Interviewer: The target is the RNA-binding protein KhpA. The site spans arginine-rich helices, strands bearing acidic residues, and nearby loops.

Target sequence: MSDGKIVESVVTYITKQIVDDADTVEVEVASDGPDAVVAEVRTAKSDMGRVIGRRGRVARAIRSVARAAGDEEGLSVQVEFLD

Starting antibody Fv, numbered sequentially along each chain: VH: QVQLQESGPGLVAPSQSLSITCTVSGFRLLRYGVNWVRQPPGKGLEWLGMISSDGETNYNSALKSRLSISKDNSKSQVFLKMNSLHTDDTARYYCARITEKALNYWGQGTTVTVSS VL: DIVLTQSPASLSASVGETVTITCRASGNIDYNLAWYQQKQGKSPQLLVYYADILEDGVPSRFSGSGSGTQYSLKINSLQPDDFGSYYCQHQSDLSTFGGGTKLEIK

Modelled complex:
């Protein structure tokens, strides 16, 4: 039974590569029902624009990668970017 | 599952104050902000204000002098207060969760009628 | 404060048609625009955010586009379930909604 460790590791890694302050990055993976998780992403306020990207393009790419990581664990994945 | 539910007084007299509580579940107010939106009967949506995860607030400029938004993180509740009610404040009042500055989950709304 | 002007205010269309609803901002909002659907008696539901990204679970016949001050929502091959009201919103900590567009069956 998967607990979303691959999802957590992948989303954390990618987010840390995007931001200026990697040490402030927090990713929490929580249950969103049977075989479903949500990854909640927090960064320094000054970095959230980088994580979202122009026209939301970076956020969309992060979600695509998170879903692929979830497939490896048999999980459906949502990603939420915290304010 | 993410849920929001509004609870309000139903009927309020003009010049009185309105208090509505938004009770949330399935997420933490320490991590997500909440918007308040209203809709008068037969009319469009009107943004009232927001409270962020860290407690910062912004308000609709036309209503700012009459609005206050607060929360209790431990009770999973967000509060809307509006003073000096007019009959024009009759509306359905919604709370909604913020993600990437859009509103991805809404409560069902509660109707408030301002009438003598 | 940003003002959003939606057009048309109301629109009649038949099942199977394609419709486009527009939202004009009073200043550059740089793709910070969301679209919502509200069916009669229901809460609004998010369709599109950042101008052109579909919310999960929204049918692909919906699409958003635009930049700067001019934005559009397009609905291809209308279904009976698509009739209702549509609103644009400026995605901001100080926000606003457009006046709405009512989409009715012809």
């Amino acid at each position: 039974m998967s607990d979303g460790k691959i999802v957590e590791s992948v989303v954390t890694y990618i987010t840390k590569q995007i931001v200026d302050d990697a040490d402030t990055v927090e990713v929490e993976v929580a249950s969103d029902g049977p075989d479903a998780v949500v990854a909640e992403v927090r960064t320094a306020k000054s970095d959230m624009g980088r994580v979202i990207g122009r026209r939301g393009r970076v956020a969309r790419a992060i979600r695509s990668v998170a879903r692929a990581a979830g497939d490896e664990e048999g999980l459906s994945v949502q990603v939420e970017f915290l304010d | 599952q993410v849920q929001l539910q509004e609870s309000g007084p139903g009927l309020v007299a003009p010049s009185q104050s309105l208090s509505i509580t938004c009770t949330v579940s399935g997420f933490r107010l320490l991590r997500y902000g909440v918007n308040w939106v209203r809709q008068p009967p037969g009319k469009g949506l009107e943004w009232l204000g927001m409270i962020s995860s860290d407690g910062e607030t912004n308000y609709n400029s036309a209503l700012k002098s009459r609005l206050s938004i607060s929360k209790d993180n431990s009770k999973s509740q967000v509060f809307l207060k509006m003073n000096s009610l007019h009959t024009d404040d009759t509306a359905r009042y919604y709370c909604a969760r913020i993600t990437e500055k859009a509103l991805n989950y809404w409560g069902q709304g509660t109707t408030v009628t301002v009438s003598s | 404060d940003i003002v959003l002007t939606q057009s048309p205010a109301s629109l009649s269309a038949s099942v199977g048609e394609t419709v486009t609803i527009t939202c004009r901002a009073s200043g550059n909002i740089d793709y910070n625009l969301a679209w919502y659907q509200q069916k009669q008696g229901k809460s609004p539901q998010l369709l599109v955010y950042y101008a052109d990204i579909l919310e999960d679970g929204v049918p692909s016949r919906f699409s958003g586009s635009g930049s700067g001050t001019q934005y559009s929502l397009k609905i291809n091959s209308l279904q009976p379930d698509d009739f209702g009201s549509y609103y644009c919103q400026h995605q901001s900590d100080l926000s606003t909604f457009g006046g709405g567009t009512k989409l009715e069956i012809k």

Designer: All structures and outcomes here are predictions and may not reflect real binding.

Interviewer: Gain, loss or no change from heavy-chain Arg97 to Leu?

Designer: A predicted loss. CDR-H3 gives up a positive charge, but neither this design nor the start docks convincingly, so no contact explains it.

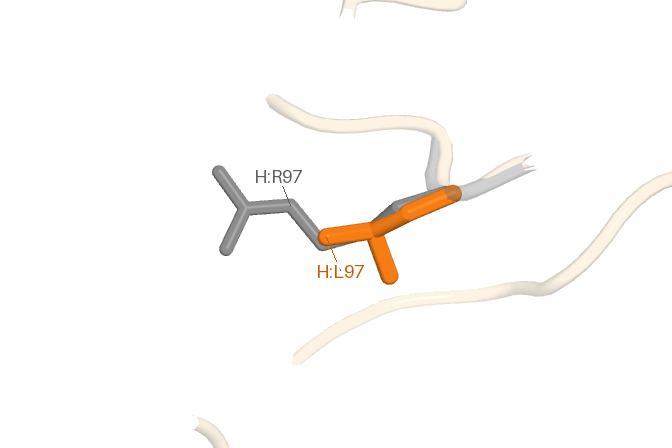
Heavy-chain Arg97 to Leu is overlaid on the new pose, old side chain gray and new orange, with no target residues (blue elsewhere) near enough to draw. Dashes in these pictures mark polar contacts in a single prediction; the text counts only contacts that most of the models share.

Interviewer: True or false: with heavy-chain Arg31 to Tyr and light-chain Tyr31 to His, binding falls below the running best.

Designer: True, it is predicted to bind less well. CDR-H1 and CDR-L1 change together and placement stays uncertain, so neither can be blamed.

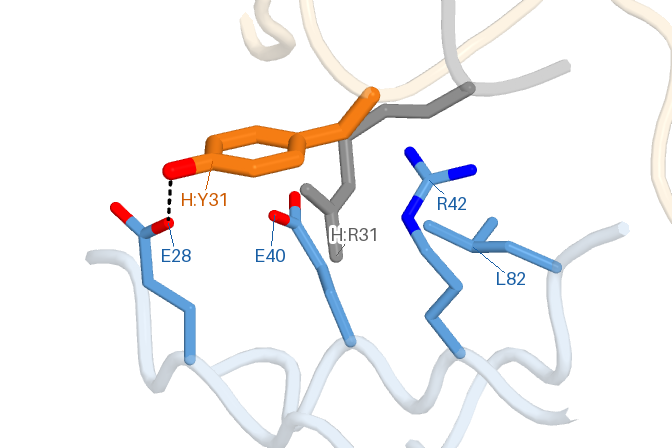
Heavy-chain Arg31 to Tyr appears with target Glu28, Glu40, Arg42 and Leu82.

Interviewer: True or false: heavy-chain Ser53 to Lys changes binding very little.

Designer: False; modelled binding deteriorates. A small CDR-H2 side chain becomes long and positive, but its partners cannot be identified.

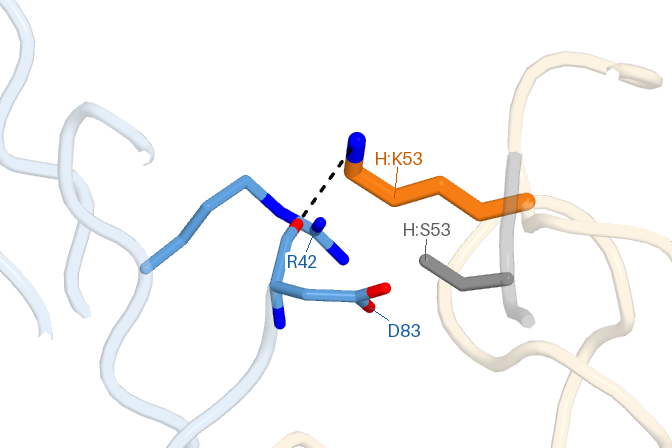
Heavy-chain Ser53 to Lys appears with target Arg42 and Asp83.

Interviewer: Any benefit from heavy-chain Arg31 to Ile with light-chain Asp56 to Lys?

Designer: None; the pair is a predicted liability. CDR-H1 loses a charge and CDR-L2 reverses one, with no reliable interface to interpret. The start remains the running best.

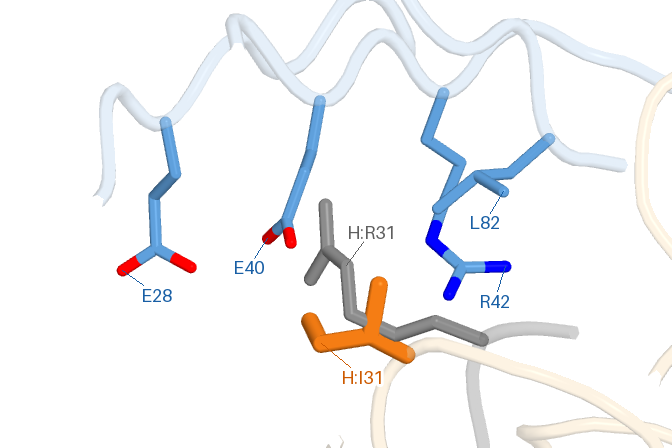
Heavy-chain Arg31 to Ile appears with target Glu28, Glu40, Arg42 and Leu82.

Interviewer: Is binding worse or better with light-chain Tyr31 to Asp and Ile53 to Asn?

Designer: Far better, the prediction says, and the antibody now has a defined position. In CDR-L1, Asp31 forms salt bridges with target Arg54 and Arg55. In CDR-L2, Asn53 hydrogen-bonds to target Arg60 and the backbone of Arg55. Acidic and polar groups plausibly suit this basic patch better than bulky hydrophobic ones, though the credit cannot be divided. Both mutations carry forward.

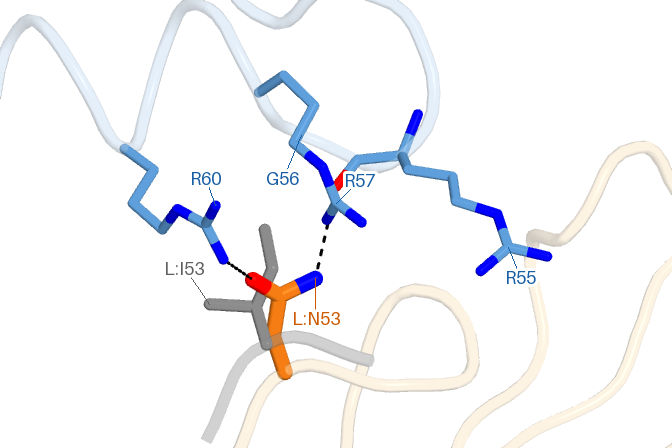
Light-chain Ile53 to Asn appears with target Arg55, Gly56, Arg57 and Arg60.

Interviewer: Does heavy-chain Lys101 to Arg improve binding?

Designer: No, predicted binding stays about the same. Either CDR-H3 residue sits near the like charge of target Arg63. Arginine adds a salt bridge to target Glu80, perhaps offset by light-chain Asp56 losing its hydrogen bond to target Gln78. Lysine stays.

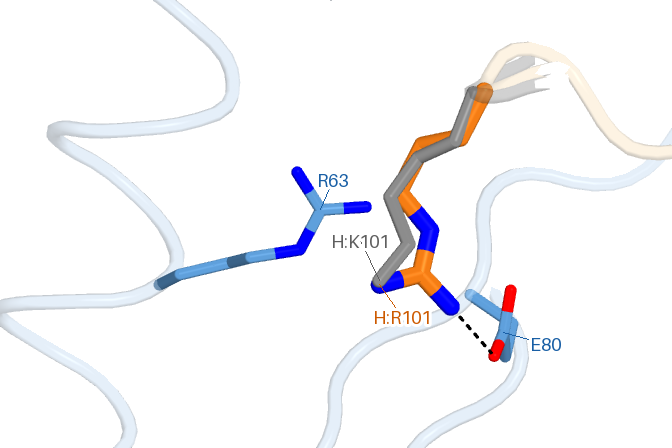
Heavy-chain Lys101 to Arg appears with target Arg63 and Glu80.

Interviewer: Gain, loss or no change from heavy-chain Arg31 to Tyr with light-chain Tyr49 to Ser?

Designer: A large predicted loss, and docking becomes uncertain. In the running best, Arg31 pairs with target Glu28 and Glu40, while framework Tyr49 only grazes target Arg63. Losing those salt bridges is a plausible cause, though neither mutation is tested alone.

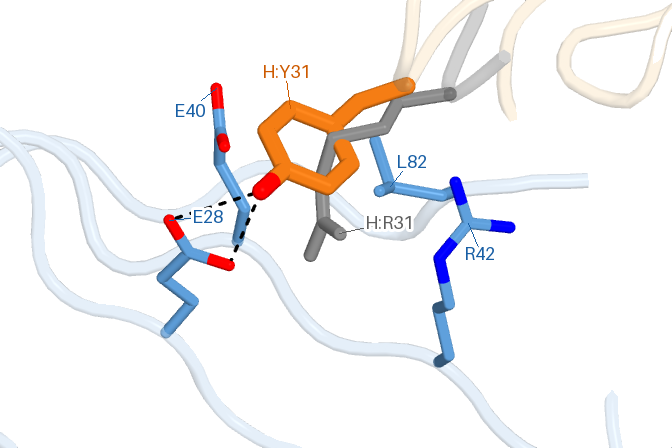
Heavy-chain Arg31 to Tyr appears with target Glu28, Glu40, Arg42 and Leu82.

Interviewer: True or false: with heavy-chain Arg97 to Lys and Thr99 to Tyr, the antibody no longer matches the running best.

Designer: True, expected binding is far weaker, with no dependable placement. Arg97 normally bridges to target Glu80, which Thr99 only brushes. Lysine may miss that pairing despite keeping the charge, or tyrosine may crowd CDR-H3.

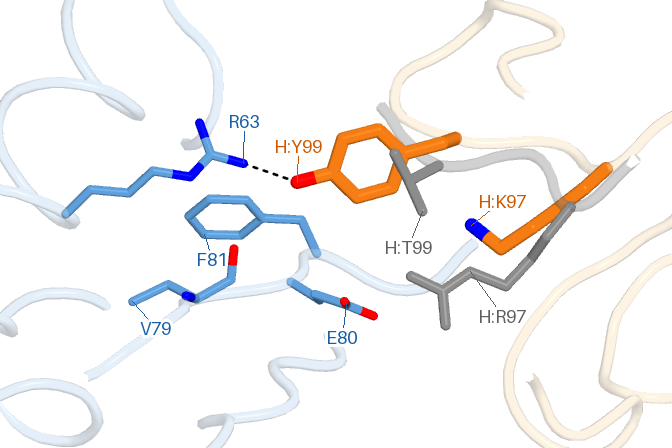
Heavy-chain Arg97 to Lys and Thr99 to Tyr appear with target Arg63, Glu80 and Phe81.

Interviewer: True or false: heavy-chain Arg31 to Lys makes little difference.

Designer: False; predicted binding improves. Lysine keeps the salt bridges to target Glu28 and Glu40 and the contact with Leu82, without arginine's close approach to target Arg42. Less repulsion may explain the gain, even though heavy-chain Arg28 loses its bridge to target Glu28. This becomes the running best.

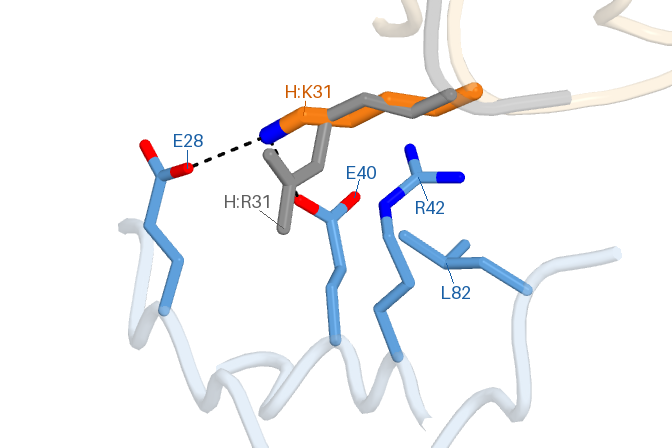
Heavy-chain Arg31 to Lys appears with target Glu28, Glu40, Arg42 and Leu82.

Interviewer: Any benefit from heavy-chain Leu30 to Thr with Lys31 back to Arg?

Designer: No predicted benefit, no harm. Arg31 again approaches target Arg42. In possible compensation, the Thr30 backbone hydrogen-bonds to that target arginine, which leucine only skims, and heavy-chain Arg28 gains bridges to target Glu28 and Glu40. This design is set aside.

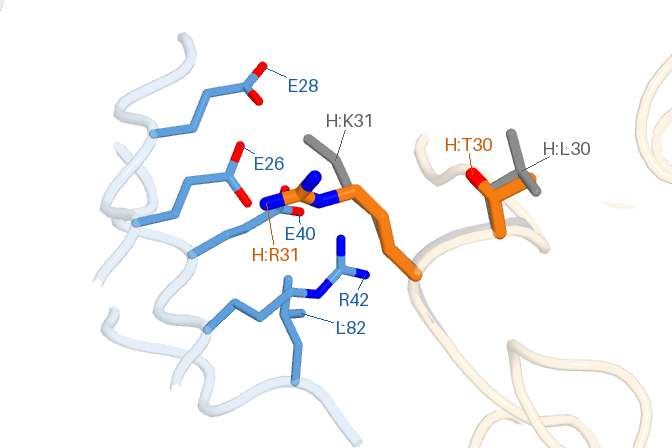
Heavy-chain Leu30 to Thr and Lys31 to Arg appear with target Glu28, Glu40 and Arg42.

Interviewer: Worse or better with heavy-chain Lys31 to Leu and light-chain Asp52 to Ser?

Designer: Far worse in the prediction, which no longer settles on an interface. Neutral replacements cannot maintain the salt bridges from Lys31 to target Glu28 and Glu40, or from Asp52 in CDR-L2 to target Arg55 and Arg57. Either loss could matter.

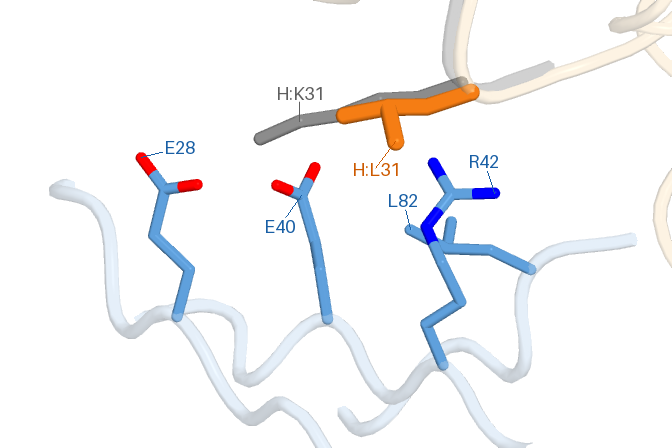
Heavy-chain Lys31 to Leu is overlaid on the earlier pose with target Glu28, Glu40, Arg42 and Leu82.

Interviewer: Does light-chain Asn53 to Trp bind better?

Designer: No, it is expected to bind far worse. Tryptophan rests against target Gly56 and Arg60 but gives up asparagine's hydrogen bonds. A new bridge from heavy-chain Lys101 to target Glu80 does not rescue it. Hydrogen bonding seems more valuable than bulk here.

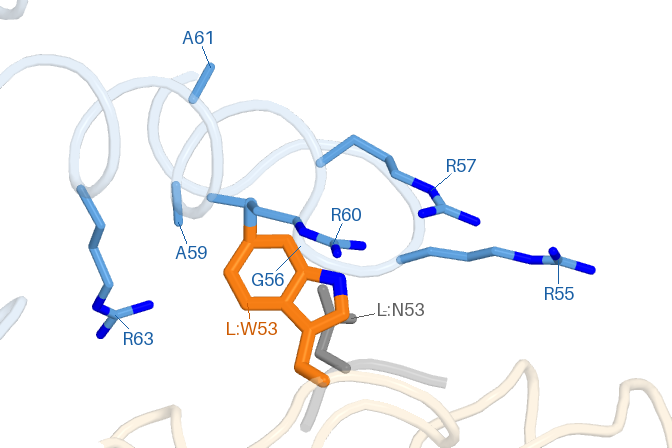
Light-chain Asn53 to Trp appears with target Arg55, Gly56 and Arg60.

Interviewer: Gain, loss or no change from heavy-chain Glu100 to Trp?

Designer: A predicted loss. Both CDR-H3 side chains lie against target Ile52 and Phe81. Tryptophan adds packing with target Ala59 and Arg63, and heavy-chain Asn104 gains a hydrogen bond to target Glu80. However, target Arg63 loses both its salt bridge to the glutamate and its packing with heavy-chain Lys101, which may cost more.

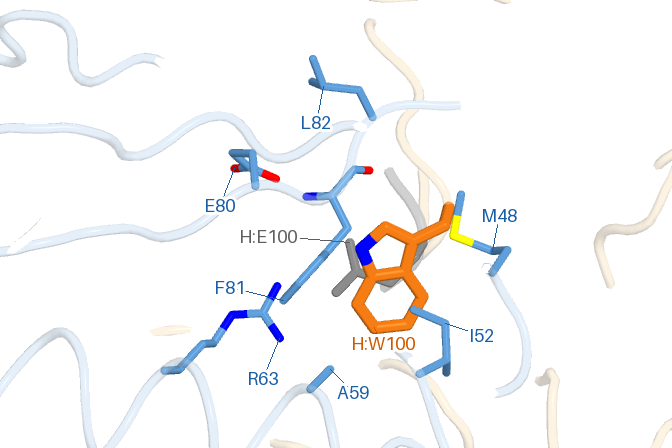
Heavy-chain Glu100 to Trp appears with target Ile52, Ala59, Arg63 and Phe81.

Interviewer: True or false: heavy-chain Arg97 to Leu with light-chain Tyr50 to Ile weakens binding.

Designer: True, modelled binding drops sharply, and the antibody shifts. Leu97 loses the bridge to target Glu80 and finds no lasting partner. In CDR-L2, Tyr50 covers target Ile52, Arg55 and Gly56, whereas isoleucine meets Met48, Gly49 and Ile52. New heavy-chain contacts form elsewhere, but Lys31 loses its bridge to target Glu28, and Tyr32 its hold on target Glu40. Either original residue may help orient the antibody.

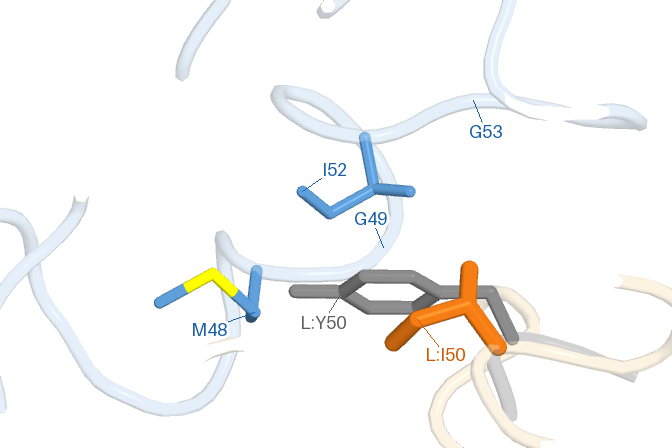
Light-chain Tyr50 to Ile is overlaid on the new pose with target Met48, Gly49 and Ile52.

Interviewer: True or false: heavy-chain Tyr32 to Ile changes little.

Designer: False; predicted binding deteriorates greatly, leaving no trustworthy placement. This CDR-H1 tyrosine hydrogen-bonds to target Glu40 and nestles against Glu40, Glu80 and Leu82. Isoleucine lacks both the hydroxyl and the ring, probably leaving those roles unfilled.

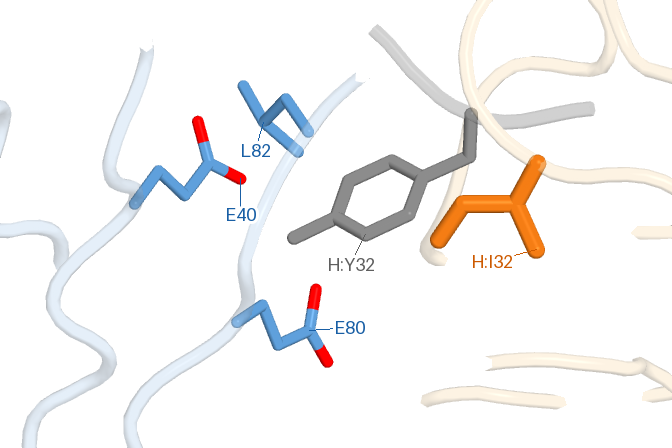
Heavy-chain Tyr32 to Ile appears with target Glu40, Glu80 and Leu82.

Interviewer: Any benefit from heavy-chain Leu30 to Thr with Ala102 to Lys?

Designer: Yes, a predicted benefit, and both carry forward. Their own contacts do not explain it: Thr30, like leucine, only grazes target Arg42, and Lys102 brings positive charge near target Arg63, where alanine has no stable contact. The effect may be indirect, since heavy-chain Thr99 gains a hydrogen bond to target Glu80, and heavy-chain Lys101 no longer sits against target Arg63.

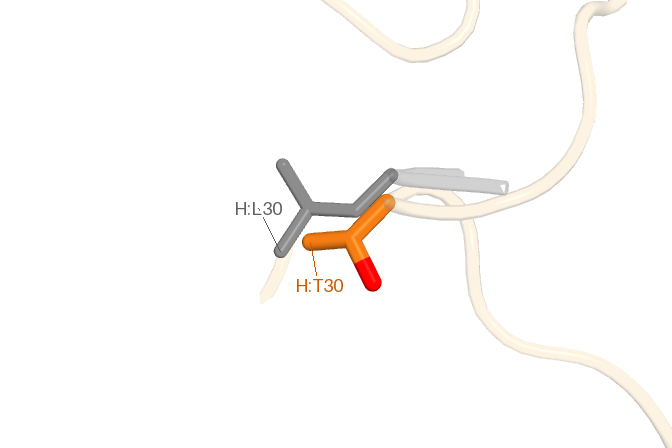
Heavy-chain Leu30 to Thr appears with no target residue near enough to draw.

Interviewer: Worse or better with heavy-chain Glu100 to Lys?

Designer: Far worse, by prediction. Lysine keeps the packing with target Ile52 and Phe81, reaches Met48 and bridges to Asp83. Like tryptophan, though, it forfeits the salt bridge to target Arg63, suggesting that this pairing matters.

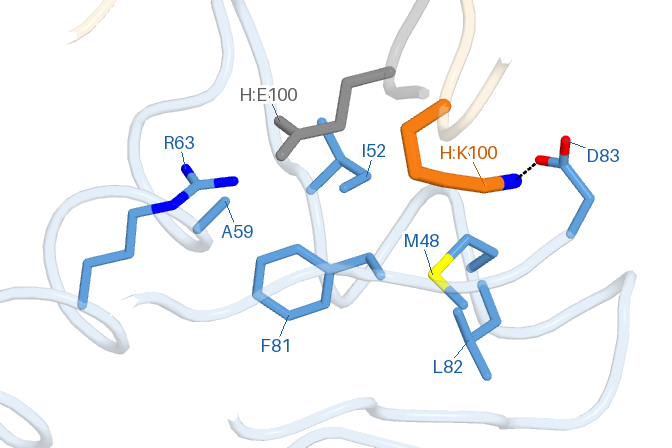
Heavy-chain Glu100 to Lys appears with target Met48, Ile52, Arg63, Phe81 and Asp83.

Interviewer: Which design is best overall?

Designer: The one combining light-chain Tyr31 to Asp and Ile53 to Asn with heavy-chain Arg31 to Lys, Leu30 to Thr and Ala102 to Lys. It is predicted to bind far better than the start.

Its sequence: VH: QVQLQESGPGLVAPSQSLSITCTVSGFRLTKYGVNWVRQPPGKGLEWLGMISSDGETNYNSALKSRLSISKDNSKSQVFLKMNSLHTDDTARYYCARITEKKLNYWGQGTTVTVSS VL: DIVLTQSPASLSASVGETVTITCRASGNIDDNLAWYQQKQGKSPQLLVYYADNLEDGVPSRFSGSGSGTQYSLKINSLQPDDFGSYYCQHQSDLSTFGGGTKLEIK

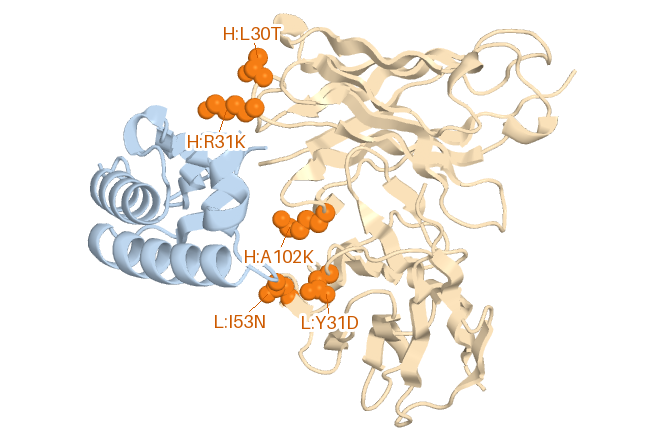
The final complex shows the target pale blue, the antibody pale orange, and side chains differing from the start as orange spheres.

Interviewer: What does this target want from a binder?

Designer: The predictions favor matching charge patch by patch. In the light chain, that means acidic Asp31, Asp52 and Asp56 facing target arginines, a compact hydrogen-bonding Asn53, and aromatic Tyr50 against target Ile52.

In the heavy chain, they favor Lys31 between target Glu28 and Glu40, Tyr32 for its ring and hydroxyl, Arg97 and Thr99 at target Glu80, and Glu100 paired with target Arg63. Heavy-chain Thr30 and Lys102 are supported only as a pair.

Avoid stripping the charges from those salt bridges, replacing heavy-chain Tyr32 with isoleucine, or trading polar contacts for tryptophan's bulk at light-chain Asn53 or heavy-chain Glu100.